The target was an integron-associated effector binding protein domain-containing protein from Fulvivirgaceae.

Target sequence: MEKITVQTPIQLVAKQVKTFPAGIGETFDHLANVLPHSMSRAYYGISWMEGEDIIYYAAAQQQHSEEIDQFALEPWTIESGDYLSITVLNWRSKTDSIKDVFHDLMQDKRIDDTKPCVEWYVSDYKMLCMIKLRDQ

Starting nanobody, numbered sequentially along the chain: QVQLQESGGGLVQAGGSLRLSCAASGYTFSKLDMGWYRQAPGKEREFVAAIDTRGSTNYADSVKGRFTISRDNAKNTVYLQMNSLKPEDTAVYYCAAQIPSRGLEMYWGQGTQVTVSS

Predicted structure:
């Protein structure tokens, strides 16, 4: 586990994966297909529990303010601050294990359990599973 | 099955120019988004430039005004013209391709070394 700091809030454009856990890949494909300059964007997964249901959003870094309306997407902001993270290498072959990685993160008492699970797709090989730490 | 082969790397003095080429095969080239990434020793691979299927370009701030990406669909080739090179541009440069309908999946070449001496 490693602490990382998000220096400034990250503005995202997002789309809910209403068929979760099915449809995650297709939703990221949709974002990459409709958004201009896909190769220069960072991509994220945002999720949390509502009762027994998992709510999941696929998201990309916003580059222009009009993208929400132009592409019928939803805004989301990753808060600045400290996050507890676990790096997942070769993540494309390990997607079934990501839930277990978040289970391990959630056992640490330093996390803010009111904050969502954040997946940061750093590259097609490396990703980070992250949860915001409590202030103090 | 997209296959990418870079060429044109080498040693160049600061202020000099270099042109990289990347030949693509195994998919309809006009339907690929193409790009260049680079990786310096001890650093993460970073975005340099991209050109989409419509010819629209995007650049990292560190290379804007010095580097130009272009494509020749008849030759299945993407180019990176690198001008006003600096020692900080020293890296392995990777050609990359993306099929727009596949989102995050990337295809990579083996890389070509660019070394800029002062």
């Amino acid at each position: 586990m490693e602490k990382i700091t998000v220096q400034t809030p990250i503005q995202l454009v997002a789309k809910q994966v209403k068929t979760f856990p099915a449809g995650i890949g297709e939703t990221f494909d949709h974002l990459a297909n409709v958004l201009p300059h896909s190769m220069s964007r960072a991509y994220y997964g945002i999720s949390w529990m509502e009762g027994e249901d998992i709510i999941y959003y696929a998201a990309a870094q916003q580059q222009h303010s009009e993208e929400i309306d132009q592409f019928a997407l939803e805004p989301w902001t990753i808060e600045s601050g400290d996050y507890l993270s676990i790096t997942v290498l070769n993540w494309r072959s390990k997607t079934d294990s990501i839930k277990d990685v978040f289970h391990d993160l959630m056992q640490d008492k330093r996390i803010d359990d009111t904050k969502p699970c954040v997946e940061w797709y750093v590259s097609d090989y490396k990703m980070l599973c992250m949860i915001k730490l409590r202030d103090q | 099955q997209v296959q990418l082969q870079e060429s044109g790397g080498g040693l160049v003095q600061a202020g000099g120019s270099l042109r990289l080429s990347c030949a693509a095969s195994g998919y309809t080239f006009s339907k690929l988004d193409m790009g260049w990434y680079r990786q310096a020793p001890g650093k993460e691979r970073e975005f340099v430039a991209a050109i989409d299927t419509r010819g629209s370009t995007n650049y990292a701030d560190s290379v804007k005004g010095r580097f130009t990406i272009s494509r020749d669909n008849a030759k299945n080739t993407v180019y990176l013209q690198m001008n006003s090179l600096k020692p900080e541009d020293t890296a392995v440069y990777y050609c990359a391709a993306q099929i727009p309908s596949r989102g995050l999946e990337m295809y990579w070449g083996q890389g070509t070394q660019v070394t800029v001496s002062s």

All structures and effects on binding described here were computed, and none was measured.

The first round tested D33->F in the binder's CDR1, where the aspartate lay against target M39. The variant was predicted to bind as well as the starting design. The phenylalanine kept that contact and also reached target S38, to no evident benefit, and it was not retained.

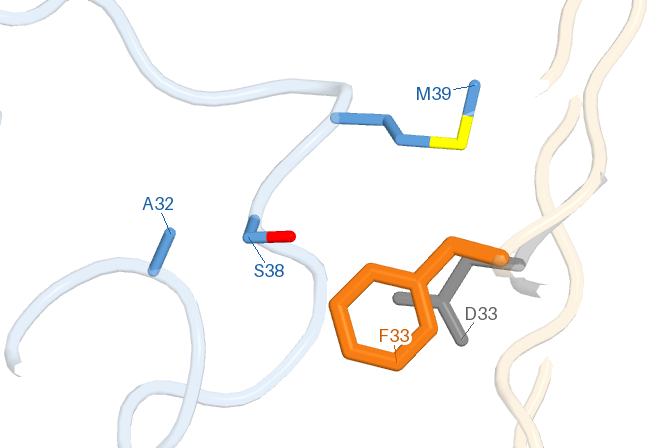
D33->F beside target A32, S38 and M39, with the old side chain in gray, the new one in orange and target residues in blue. These views use one predicted model apiece and draw its polar contacts as dashes; a bond that most other predictions lack is treated as absent in the text.

G103->R replaced a CDR3 glycine whose backbone hydrogen-bonded to target D29. The mutation probably impaired binding, and no reliable complex was modelled. Although arginine could in principle pair with D29, there may have been too little room against this target helix. Glycine stayed.

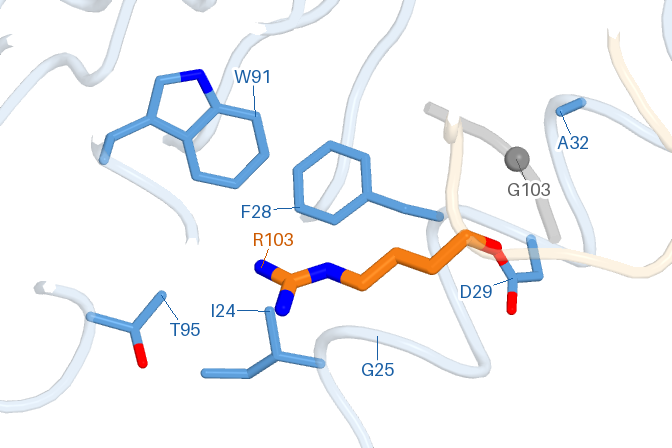
G103->R with target residues including G25, F28 and D29.

N58->Q/A96->G altered a CDR2 asparagine that touched target H37 and hydrogen-bonded to S40, together with a CDR3 alanine that grazed target M39. The pair weakened predicted affinity and was dropped. Its placement on the target was uncertain. The longer amide may have missed S40, or glycine may have loosened the base of CDR3.

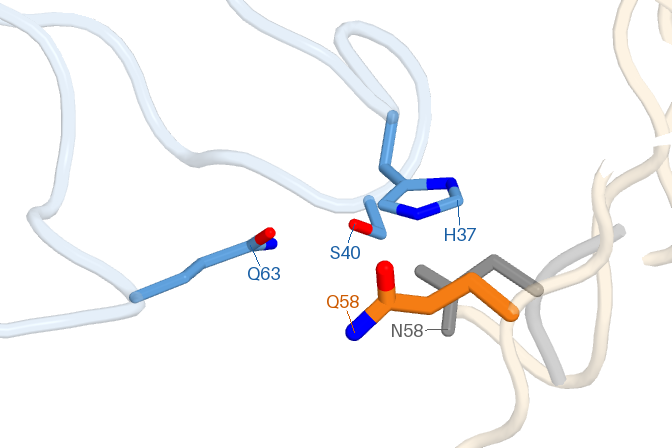
N58->Q with target H37, S40 and Q63.

Q98->R/I99->P changed neighboring CDR3 residues. The glutamine hydrogen-bonded to target S38 and rested on M39, while the isoleucine had no consistent contact. This variant was predicted to bind far more strongly and became the working design. R98 lay against target A32 and hydrogen-bonded to N33, and the backbones of binder P100, R102 and G103 gained hydrogen bonds to target N33, D29 and R92, respectively. Binder E44 lost its salt bridge to target K126, and binder L104 its contact with W91. P99 made no lasting contact but may have stiffened the loop in a useful shape, although the two mutations were not tested separately.

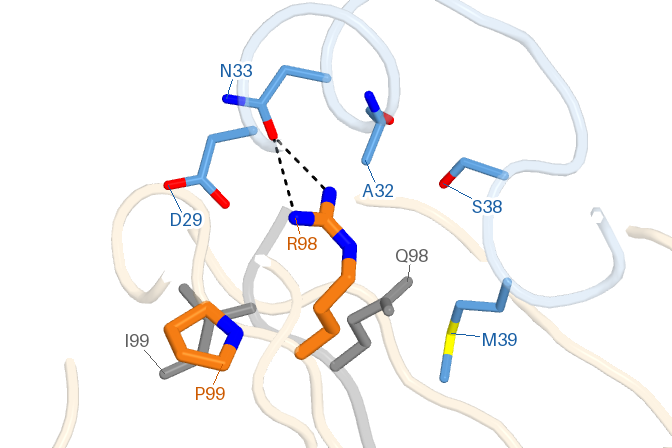
Q98->R/I99->P with target D29, A32, N33, S38 and M39.

E105->R reversed the charge of a CDR3 residue that lay against target R92. The mutation was expected to tighten binding and was carried forward. R105 still packed against R92, despite their like charges. Binder R98 moved from target A32 and N33 to S38, hydrogen-bonding to both its side chain and backbone, and binder W108 lost a hydrogen bond to target D124. The gain may have come from this rearrangement, since the R92 contact alone did not explain it.

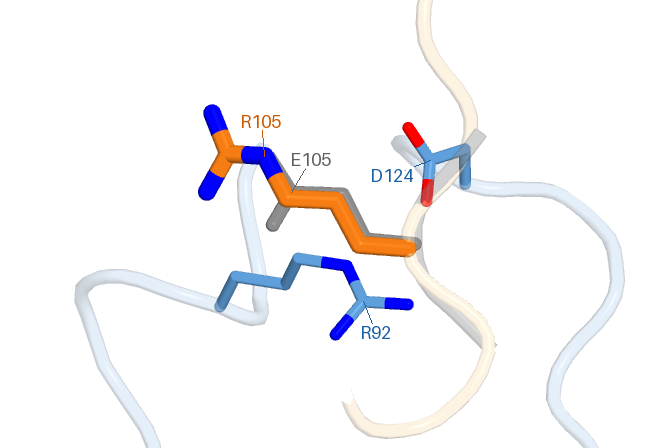
E105->R with target R92 and D124.

A96->M enlarged the binder alanine at the edge of target M39. The modelled effect was a large loss of affinity, so alanine was kept. The methionine did pack against M39, but binder Y37 and R98 lost their hydrogen bonds to the backbones of target M39 and S38, and binder F47 left S40. The added bulk probably pushed this stretch of the target away from the framework.

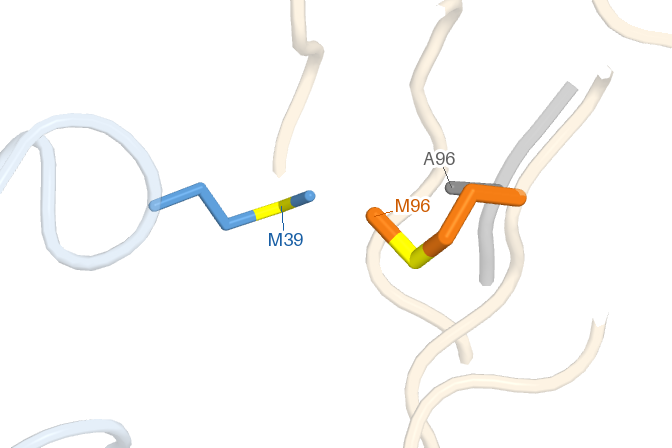
A96->M with target M39.

D33->K returned to the CDR1 aspartate touching target M39. The variant was a weaker predicted binder than the working design and was set aside. Lysine maintained the M39 contact, but binder R98 lost its packing and side-chain hydrogen bond with target S38. As neutral phenylalanine had been tolerated earlier, a positive charge near R98 may have been the difficulty.

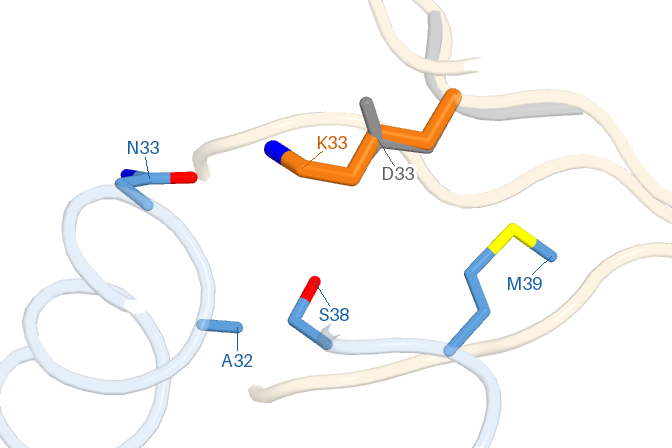
D33->K with target A32, N33, S38 and M39.

D33->I/A96->F placed hydrophobic residues at both of these binder positions bordering target M39. The combination probably impaired binding severely and was discarded. No dependable binding mode emerged. Crowding at position 96 would agree with the methionine result, though a contribution from the isoleucine could not be excluded.

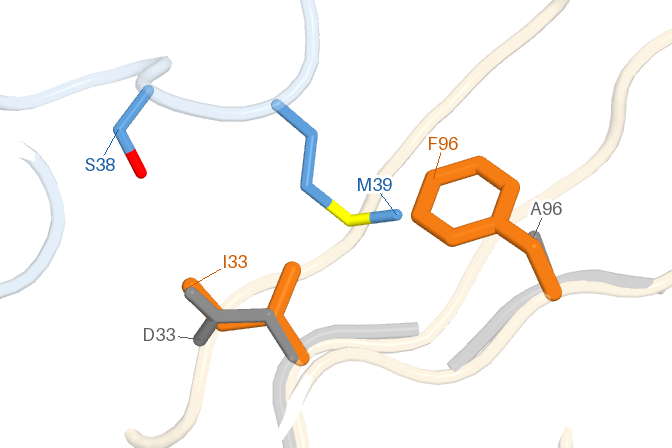
D33->I/A96->F laid onto the earlier design's pose, with target S38 and M39.

S101->D added a negative charge to CDR3, where the serine made only marginal contact with target D29. It improved predicted affinity and joined the working design. The aspartate remained just as peripheral, and the contacts did not account for the gain. One possibility was that it helped organize a loop now rich in arginine.

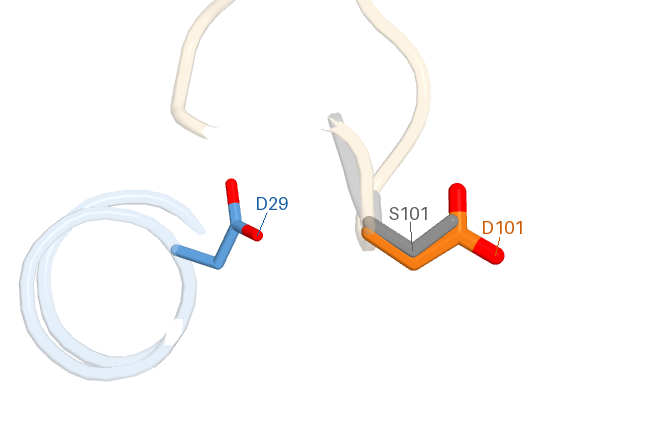
S101->D with target D29.

T57->I/R98->E changed a CDR2 threonine on the fringe of target H37, and the binder arginine that hydrogen-bonded to target S38 and packed on S38 and M39. In the model, this variant bound far less strongly, and it was not kept. It could not be positioned with confidence. Glutamate is shorter than arginine and cannot normally donate side-chain hydrogen bonds, making it the likelier cause, but neither mutation was tested alone.

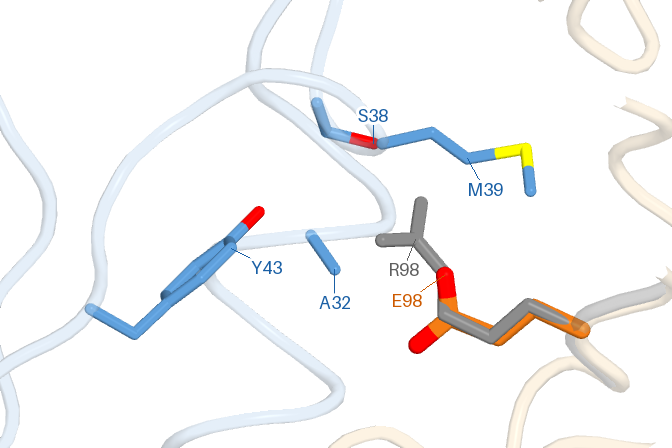
R98->E, from the variant laid onto the earlier design's pose, with target A32, S38, M39 and Y43.

G103->A added a methyl group to the binder residue whose backbone now bonded to target D29 and R92. It was predicted to make no difference to binding, and glycine remained. Alanine preserved both bonds and touched target G25. Binder R98 exchanged its S38 hydrogen bonds for a salt bridge to target D29 and contacts with A32 and N33, while binder E44 lost the K126 salt bridge, which had reappeared in the working design. A methyl group evidently fitted, with gains and losses perhaps cancelling.

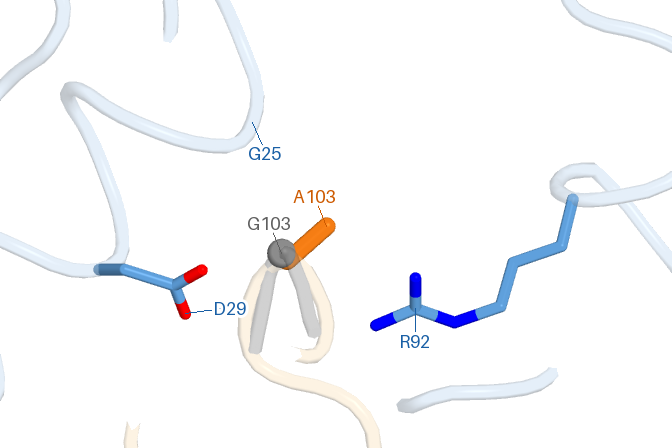
G103->A with target G25, D29 and R92.

L104->E replaced the CDR3 leucine that packed against target F28 and Y43 and made backbone hydrogen bonds to D29 and R92. The mutation sharply reduced computed affinity and was rejected. No trustworthy complex was obtained. A carboxylate was probably costly to bury among aromatic rings, and close to the acidic D29.

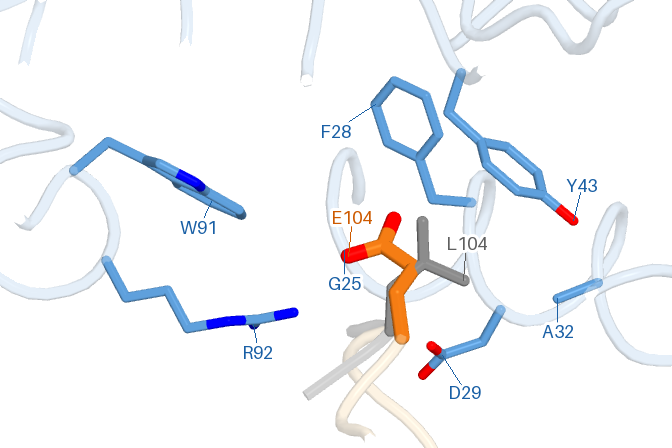
L104->E with target residues including F28, D29, Y43 and R92.

L104->I exchanged the same leucine for its isomer. The variant was a much weaker predicted binder, and leucine was retained. Its position on the target was again unresolved. Hydrophobicity alone thus seemed insufficient: isoleucine branches nearer the backbone, which may have spoiled the fit against target F28 and Y43 or distorted the loop.

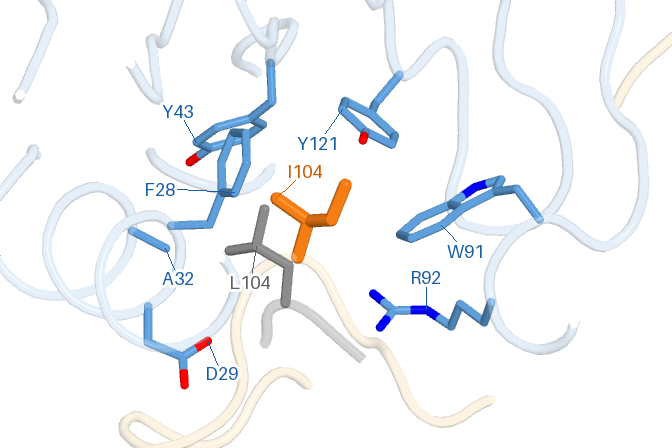
L104->I with target residues including F28, Y43, W91 and Y121.

T57->H altered the CDR2 threonine that only brushed target H37. Predicted affinity was essentially unchanged, and the mutation was not adopted. Histidine stayed equally peripheral. The salt bridge between binder E44 and target K126 disappeared, again suggesting that it contributed little.

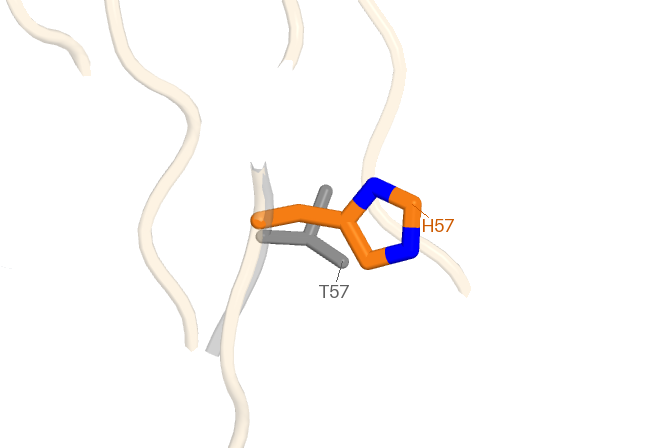
T57->H, with no target residue close enough to be drawn.

G103->I/M106->L changed the CDR3 glycine bonded to target D29 and R92, along with the methionine lying against target M39 and D124. The pair was expected to make binding much weaker and was not kept. The model gave no credible arrangement of the two proteins. Excess bulk at position 103 would fit the arginine and alanine results, but leucine at 106 may also have contributed.

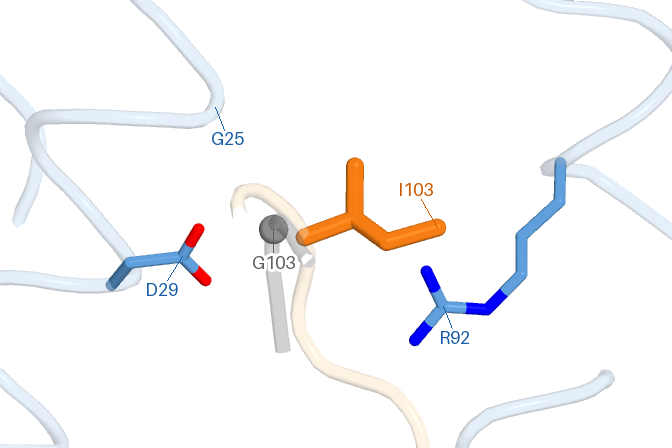
G103->I with target G25, D29 and R92.

The best design overall carried Q98->R/I99->P/S101->D/E105->R. It was predicted to bind far more strongly than the starting nanobody, with a confidently modelled interface.

Final sequence: QVQLQESGGGLVQAGGSLRLSCAASGYTFSKLDMGWYRQAPGKEREFVAAIDTRGSTNYADSVKGRFTISRDNAKNTVYLQMNSLKPEDTAVYYCAARPPDRGLRMYWGQGTQVTVSS

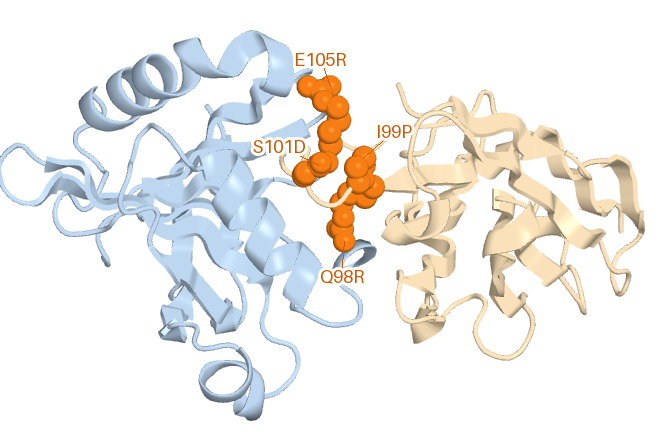
The final complex, with the target in pale blue, the binder in pale orange and side chains that differ from the start as orange spheres.

Overall, the predictions favored a binder that engaged two patches of the target. At the first, CDR3 backbone from positions 100 and 102 to 104 hydrogen-bonded to target N33, D29 and R92, while L104 met F28 and Y43. This patch called for leucine at 104 and glycine or alanine at 103. Around the second, target H37 to S40, binder Y37, N58 and R98 supplied hydrogen bonds, and D33, F47, A50 and M106 provided packing, with alanine at 96 apparently leaving the needed room. The preferred loop combined R98 and P99 with aspartate at 101 and arginine at 105, whereas F33 and H57 were merely tolerated. The predictions argued against bulk at 96 or 103, glutamate or isoleucine at 104, lysine at 33 and, less certainly, an acidic residue at 98.